Student: Our nanobody covers a patch of loops and helical turns on the type II secretion system protein GspG C-terminal domain-containing protein from Brevifollis gellanilyticus.

The target sequence is: MRDLQVALGHYRTEYNTWPDDPALATSDDVPAKVRGPLMDALLGNNPRSIMFFNPTNAEPGHSPGLVKEAGVSAMHDVWGSSYFLMLDMNGDGQVKNPERLPGAVPNPRAKPLGEFLPMLKAAFSAGPDRDPNTWADNITTWR

The starting nanobody is: DVQLVESGGGLVQPGGSLRLSCAASESIARFSFMAWYRQGPGEQRELVAVITRGGSTLYADSVKGRFTISRDNAKNMVYLLMSNLRPEDTAVYYCNRSRRGPWGQGTQVTVSS

Modelled complex:
């Protein structure tokens, strides 16, 4: 997840915007999967052909990484789920805390955080249960 | 903050067409996305259509094949061409670059026989 966050930061520095993927339009409030045009842009399909990201191939059960699913590139965690992403699409310096979304089951062992996270980008994994809404086993970039 | 003024709504019969317009107070060329949302009577606001800075589009399933989003960066305008309208398309329509606002007044679309 850290390399993904760095790649997104470099992309924004280069282009002064996020990757050109319409599925990202709601990503300041609703998690977006790290797949499709977003991945293609990070892998070099961008106006200057810059490879912002060079992940190794995933091996399910063994290592996270790049996957091709029916010709669509994605980043998968070790349990075979896409990583998820929140992006600051409206420019207010924050993203919705996905732990506070409707239907979220909070981690009872974590201190509660606010409605919004004070960051431009946040990434997480659904963990072993492959359910992004159950926070006990999710792996995050903000905790 | 950017001001957005929606217009072009009205009363139409089922099967009719309308073109909605969104005028922005600042250059929209810098925004990663522009979108249309709608809110029907007693409903939550929902995403209808997205257009990216690069021109890629995405539509809600309920409007695919009937609605077309477009933008004119030189005029600072975003459009929604709605065709084959249905009673369930009745809503206040809003344009925005985010789900969180700020929101304009919107433009009312009413589809009724």
């Amino acid at each position: 997840m850290r390399d993904l966050q760095v790649a997104l930061g470099h992309y924004r520095t280069e282009y002064n915007t996020w990757p050109d993927d319409p599925a990202l339009a709601t990503s300041d409030d609703v998690p977006a999967k790290v797949r499709g045009p977003l991945m293609d842009a990070l892998l070099g399909n961008n106006p200057r052909s810059i490879m912002f990201f060079n992940p190794t191939n995933a091996e399910p059960g063994h290592s996270p990484g790049l996957v091709k699913e029916a010709g669509v590139s994605a980043m998968h965690d070790v349990w075979g789920s896409s990583y998820f992403l929140m992006l600051d699409m409206n420019g207010d310096g924050q993203v919705k805390n996905p732990e506070r979304l409707p239907g979220a089951v909070p981690n009872p062992r974590a201190k509660p955080l606010g409605e919004f996270l004070p960051m431009l980008k946040a990434a997480f994994s659904a963990g072993p249960d492959r359910d992004p809404n159950t926070w006990a086993d999710n792996i995050t970039t903000w905790r | 903050d950017v001001q957005l003024v929606e217009s072009g709504g009205g009363l139409v019969q089922p099967g009719g067409s309308l073109r909605l317009s969104c005028a922005a107070s600042e250059s929209i060329a810098r925004f990663s996305f522009m979108a249309w949302y709608r809110q029907g009577p007693g409903e939550q606001r929902e995403l209808v259509a997205v257009i990216t800075r690069g021109g890629s589009t995405l539509y809600a399933d309920s409007v695919k094949g009937r609605f077309t989003i477009s933008r004119d960066n030189a005029k600072n305008m975003v459009y929604l061409l709605m065709s084959n309208l249905r009673p369930e398309d009745t809503a206040v329509y809003y344009c925005n670059r985010s789900r969180r606002g700020p929101w304009g007044q919107g433009t009312q679309v009413t589809v009724s026989s």

What is that surface like?

Tutor: It mixes acidic and nonpolar groups. The target's Asp20 lies near Pro22 and Ala25, facing CDR1 and CDR2, while its Asp28, Asp29, Asn90 and Asp92 face CDR3. Numbering runs sequentially along each chain, without an antibody scheme. Every structure and outcome here reflects a computed picture of the interface rather than an experiment.

Student: The first round is F33L, in CDR1. How does it fare?

Tutor: It is computed to be favorable, and becomes the parent. The binder's Phe33 rests against the target's Ala25 and Met89; leucine keeps both and adds Leu24. A smaller, flexible side chain probably fits this nonpolar patch better than a ring. The binder's Leu47 also gains contact with the target's Ala25, although its Arg100 loses a salt bridge to Asp29.

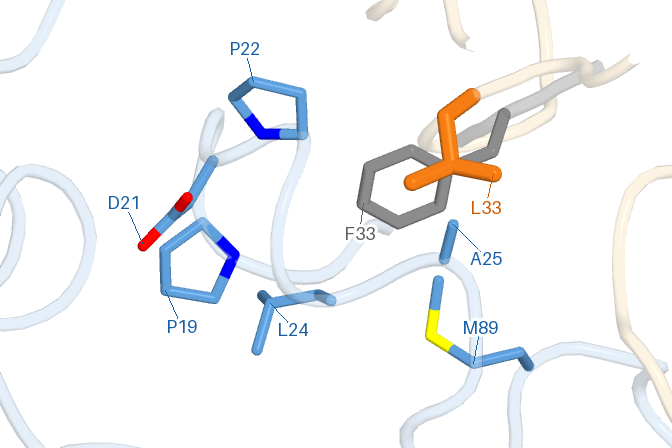
F33L with the target's Leu24, Ala25 and Met89, showing the old side chain in gray, the new in orange and target residues in blue. Here and below, any dashes link polar atoms that lie close in one sampled model; a bond that most other predictions lack is treated as absent in the text.

Student: What about R30K/S32F, in the same loop?

Tutor: The pair is predicted to be harmless but no better, so the parent stays. The binder's Arg30 only grazes the target, and lysine makes no lasting contact. Its Ser32 gives up a hydrogen bond to the target's Trp18 backbone, while phenylalanine lies against Trp18, Pro19, Leu24 and Met89. Gains and losses may cancel.

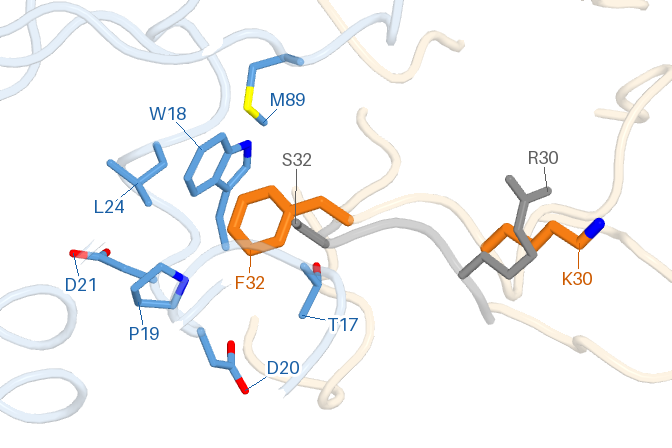
R30K/S32F near the target's Trp18, Pro19, Leu24 and Met89.

Student: And S98R, in CDR3?

Tutor: That is predicted to be severely harmful. The binder's Ser98 hydrogen-bonds to the target's Asp28 and nestles against Met89 and Asn90. With arginine, no reliable placement of the nanobody emerges. A positive charge looks attractive beside an aspartate, but there may be no room for so long a side chain.

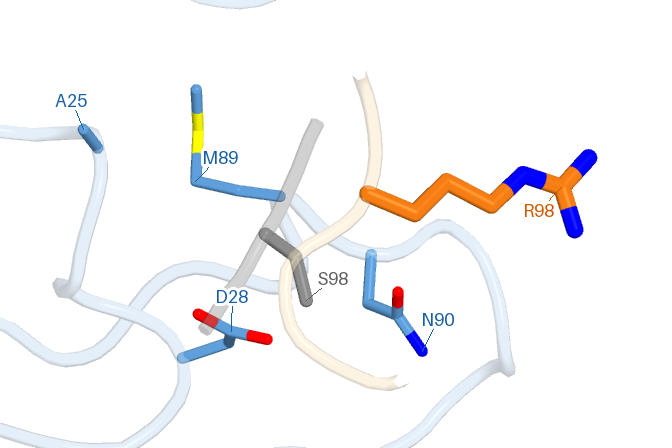
S98R with the target's Asp28, Met89 and Asn90.

Student: What does S56R do in CDR2?

Tutor: This substitution is predicted to be helpful and is carried forward. The binder's Ser56 touches just the target's Pro22. Arginine keeps that, extends to Pro37 and hydrogen-bonds to the Asp20 backbone. Its length likely lets it lie along the prolines while offering a polar tip.

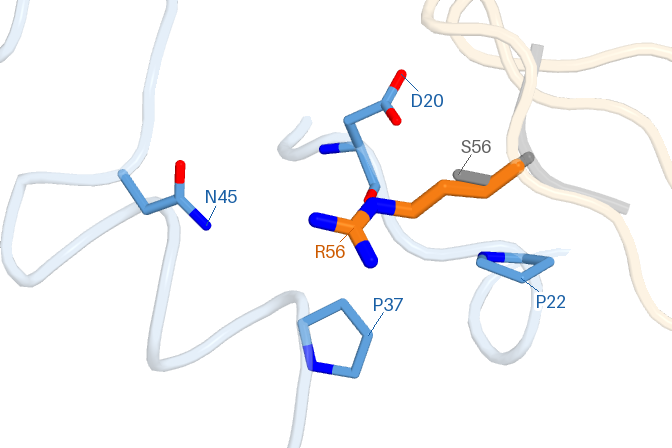
S56R with the target's Asp20, Pro22 and Pro37.

Student: How does R30Y compare with that parent?

Tutor: It is computed to be unfavorable. The binder's Arg30 skims the target's Asn16 and Thr17, whereas Tyr30 makes a hydrogen bond to Thr17 through its own backbone. That apparent gain leaves the decline unexplained.

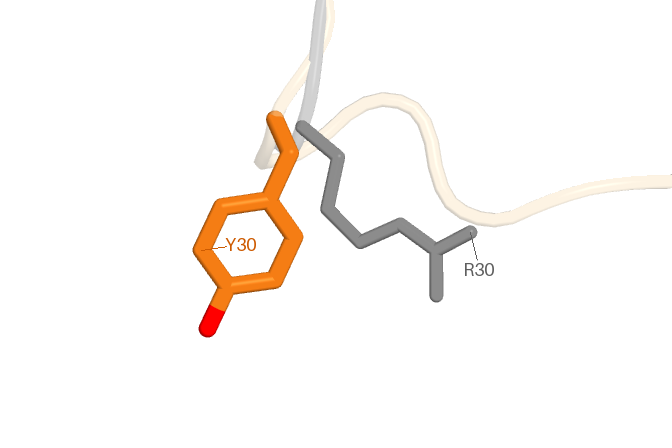
R30Y, with no target residue close enough to be drawn.

Student: Next is G101S.

Tutor: The prediction is harmless, with no gain, so glycine stays. The backbone of the binder's Gly101 hydrogen-bonds to the target's Asn90, which serine hardly reaches. The backbone of the binder's Arg100 picks up a bond to Asn90, perhaps compensating.

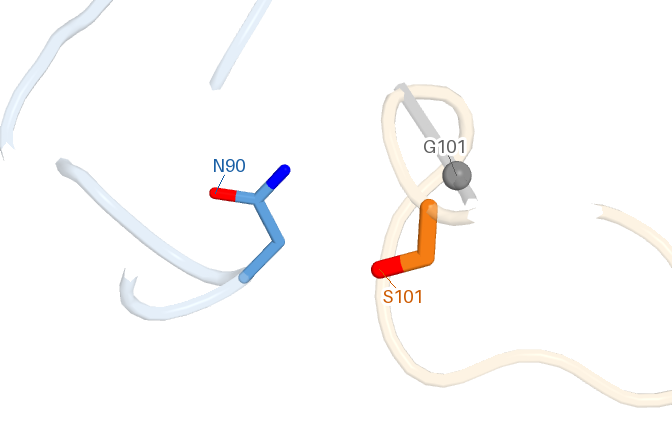
G101S beside the target's Asn90.

Student: What happens with G54A/R97Q?

Tutor: Together they are computed to be unfavorable. The binder's Ala54 keeps glycine's backbone hydrogen bond to the target's Asp20. Its Arg97, however, bonds to the target's Asn90 backbone, and the shorter glutamine only brushes Met89 and Asn90. That loss is a plausible cause, though neither substitution appears alone.

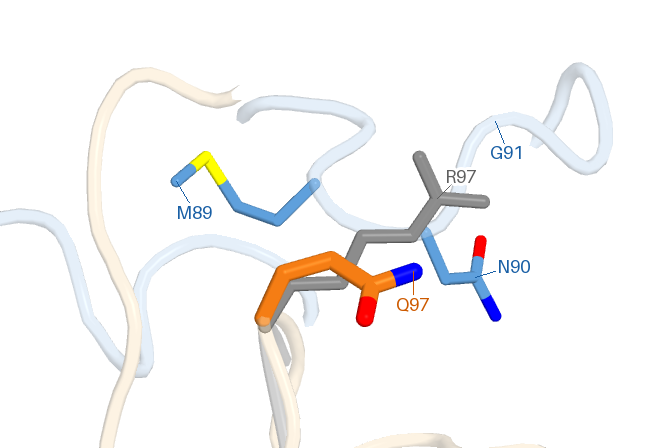
R97Q with the target's Met89, Asn90 and Gly91.

Student: And R56T/G101S?

Tutor: This combination is predicted to be harmful. The binder's Thr56 still touches the target's Pro22 and can bond to Asp20, but loses arginine's contacts with Pro37 and the Asp20 backbone. Ser101 again loses glycine's bond to the target's Asn90. Since G101S alone is neutral in this parent, the shorter reach at 56 is the likely cost.

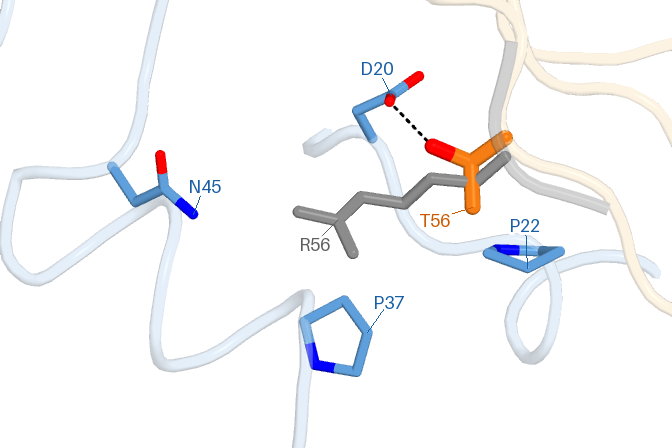
R56T with the target's Asp20, Pro22 and Pro37.

Student: Where does G54R/R99L land?

Tutor: It is computed to be unfavorable. The binder's Arg54 keeps the backbone bond to the target's Asp20 and adds hydrogen bonds to Asn45. Its Leu99 lies against the target's Thr26 and Asp29 as arginine does, but cannot form the salt bridge to Asp29. Losing that charge may matter, yet the binder's Arg100 takes up a bridge to Asp29, so the cause is uncertain.

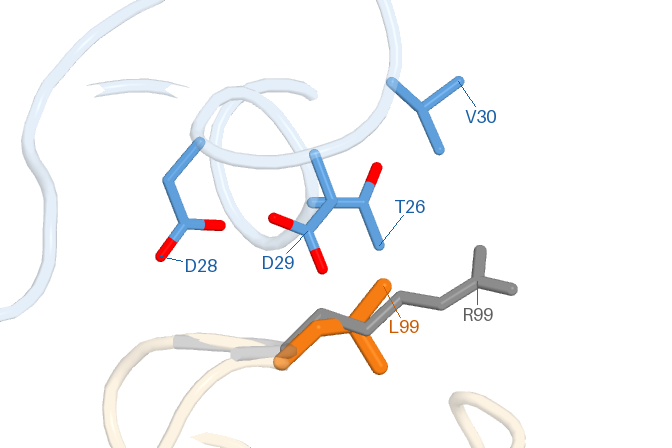
R99L with the target's Thr26, Asp28 and Asp29.

Student: What of L58Y/S98K?

Tutor: The pair is predicted to be very harmful. In the parent, the binder's Leu58 touches the target's Pro22 and its Ser98 bonds to Asp28; the variant has no trustworthy bound arrangement. Given the result with arginine at 98, I suspect the lysine, but the tyrosine cannot be cleared.

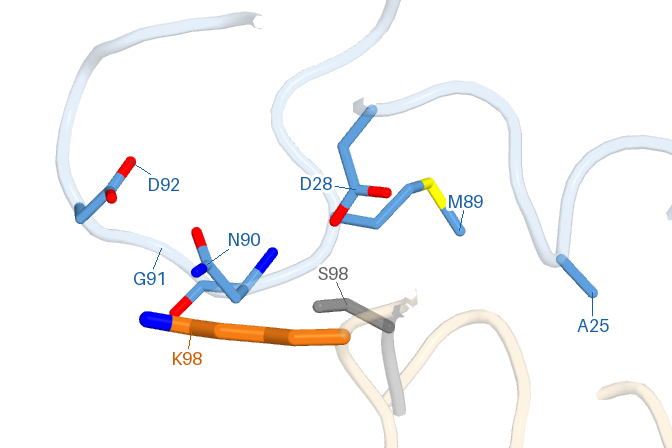
S98K, laid onto the earlier design's pose, near the target's Asp28, Met89 and Asn90.

Student: Then comes G54Y/T57R.

Tutor: These are computed to be favorable, and both enter the parent. The binder's Tyr54 retains the backbone bond to the target's Asp20 and adds side-chain contact with Asp20 and Pro47. Position 57 only grazes the target's Pro22, as threonine or arginine. Aromatic rings sit well against proline, so tyrosine is the likelier contributor, though it is not isolated. The gain comes despite lost hydrogen bonds from the binder's Ser32 and Arg100.

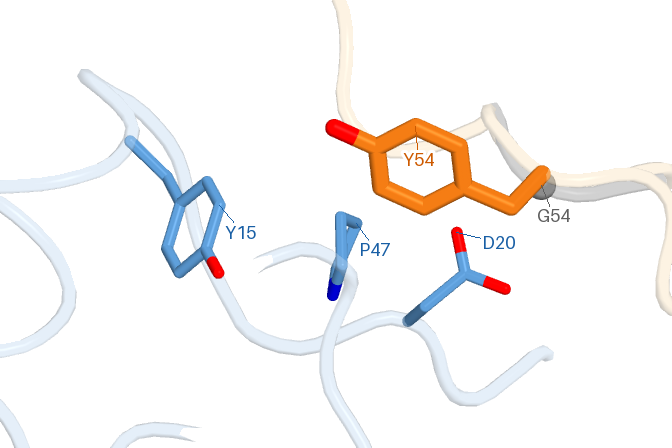
G54Y with the target's Tyr15, Asp20 and Pro47.

Student: How about L33I?

Tutor: It is predicted to be harmful. The binder's Ile33 keeps the target's Ala25 and Met89 but swaps Leu24 for Pro22, and the binder's Leu47 loses Ala25. Phenylalanine also lacks those contacts with Leu24 and through Leu47, suggesting that leucine's shape counts as well as its nonpolar character.

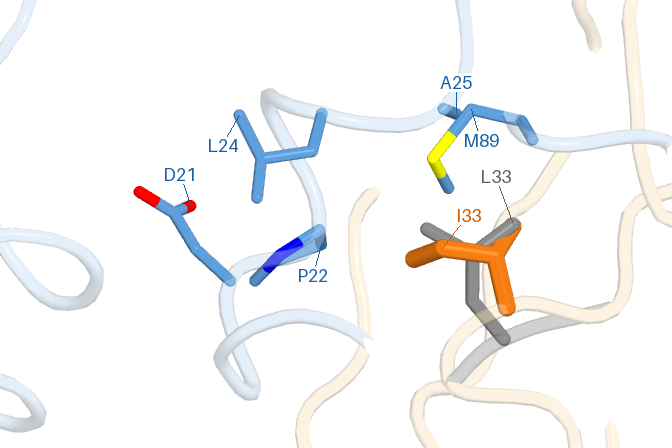
L33I with the target's Pro22, Leu24, Ala25 and Met89.

Student: What does S98I give?

Tutor: It is computed to be strongly unfavorable. The binder's Ile98 touches the target's Ala25 but loses serine's hydrogen bond to Asp28 and its contacts with Met89 and Asn90. Neighboring Arg97 also loosens from the target's Asn90. A bulky side chain without a hydroxyl seems to unseat the loop.

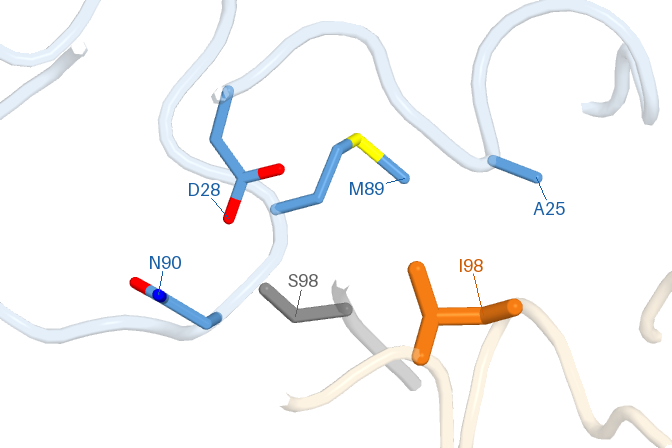
S98I with the target's Ala25, Asp28, Met89 and Asn90.

Student: And T52S, in CDR2?

Tutor: The predicted harm is large. The binder's Thr52 hydrogen-bonds to the target's Asp20 and fits against Asp20, Asp21 and Pro22. Serine keeps the bond but loses that close fit. Threonine's methyl group probably fills space here and steadies the hydroxyl.

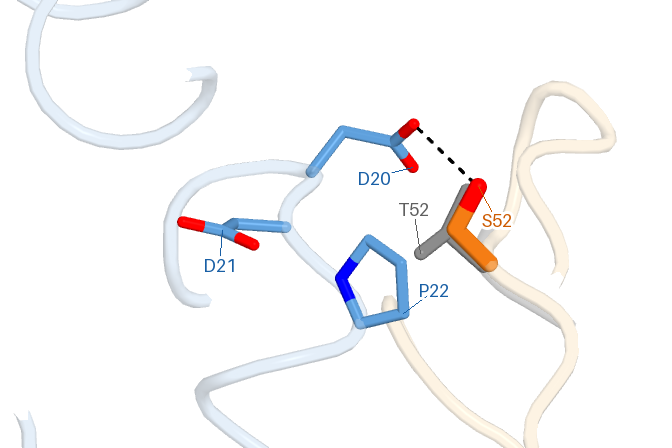
T52S with the target's Asp20, Asp21 and Pro22.

Student: What is the outcome for R100N?

Tutor: It is computed to be unfavorable. The binder's Arg100 lies along the target's Asp28, Asp29 and Phe116, forms a salt bridge with Asp92 and bonds to the Gln94 backbone. Asparagine reaches only Asp28, bonding to its backbone. This acidic stretch appears to reward length and positive charge.

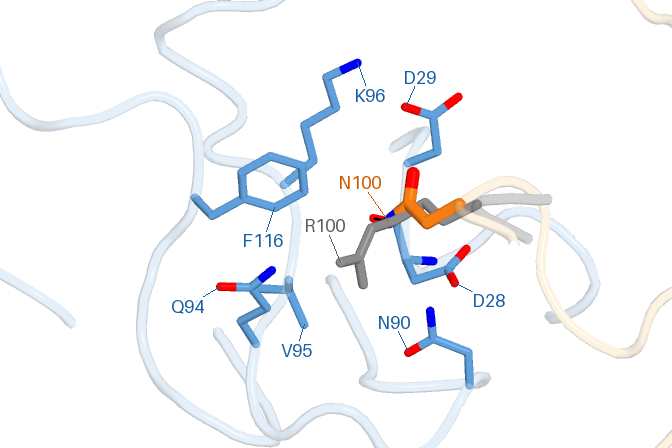
R100N with the target's Asp28, Asp29, Gln94 and Phe116.

Student: And R53K?

Tutor: That one is predicted to be harmless without helping, so arginine stays. The binder's Lys53 loses arginine's bond to the target's Tyr15 backbone and its contact with Thr17, but keeps its own backbone bond to Asp20. Those side-chain contacts seem dispensable, or are offset by hydrogen bonds regained elsewhere.

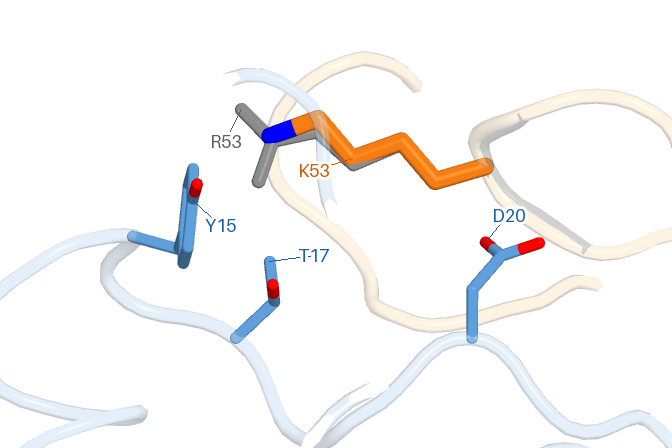
R53K with the target's Tyr15, Thr17 and Asp20.

Student: How does S98V fare?

Tutor: Valine is computed to be highly unfavorable. Where the binder's Ser98 bonds to the target's Asp28 and touches Met89 and Asn90, valine yields no dependable complex. Even modest branched bulk in place of the hydroxyl seems too much.

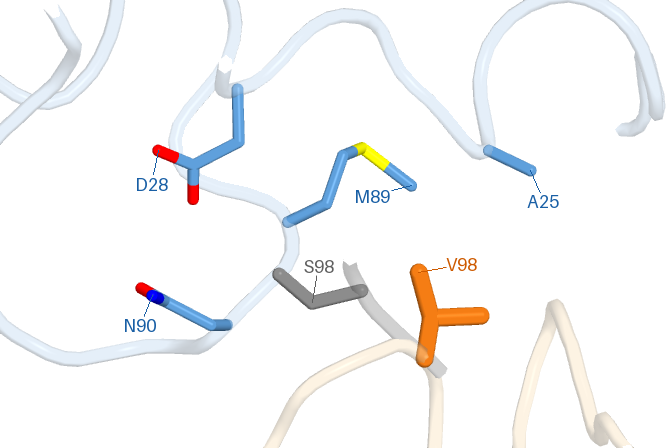
S98V with the target's Asp28, Met89 and Asn90.

Student: Which design is best overall?

Tutor: The one carrying F33L/G54Y/S56R/T57R. It is predicted to be far better than the start, with a confidently modelled interface.

Its sequence is: DVQLVESGGGLVQPGGSLRLSCAASESIARFSLMAWYRQGPGEQRELVAVITRYGRRLYADSVKGRFTISRDNAKNMVYLLMSNLRPEDTAVYYCNRSRRGPWGQGTQVTVSS

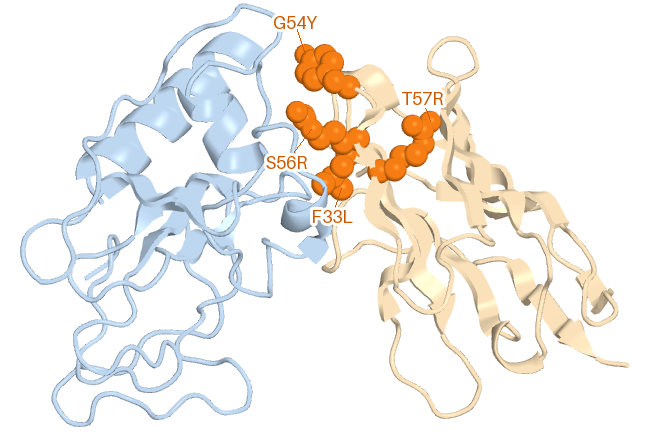
The whole final complex, with the target in pale blue, the binder in pale orange and side chains that differ from the start as orange spheres.

Student: So what does this target want from a binder?

Tutor: The predictions favor two small hydroxyl residues above all: the binder's Ser98 against the target's Asp28, and its Thr52 against Asp20 through Pro22. Around them, they favor leucine at binder position 33 for the target's Leu24, Ala25 and Met89, arginine at 56 to reach Pro37 and Asp20, and arginine at 100 for the acidic stretch and Asp92. Tyrosine at 54 and arginines at 97 and 99 also look useful, though that evidence comes from paired substitutions. Binder positions 53 and 101 tolerate the conservative changes tried.

They argue against larger residues at 98, whether charged or nonpolar, serine at 52, phenylalanine or isoleucine at 33, tyrosine at 30, and short side chains at 56 or 100. Positive charge appears to suit this acidic surface only where the side chain has room to fit.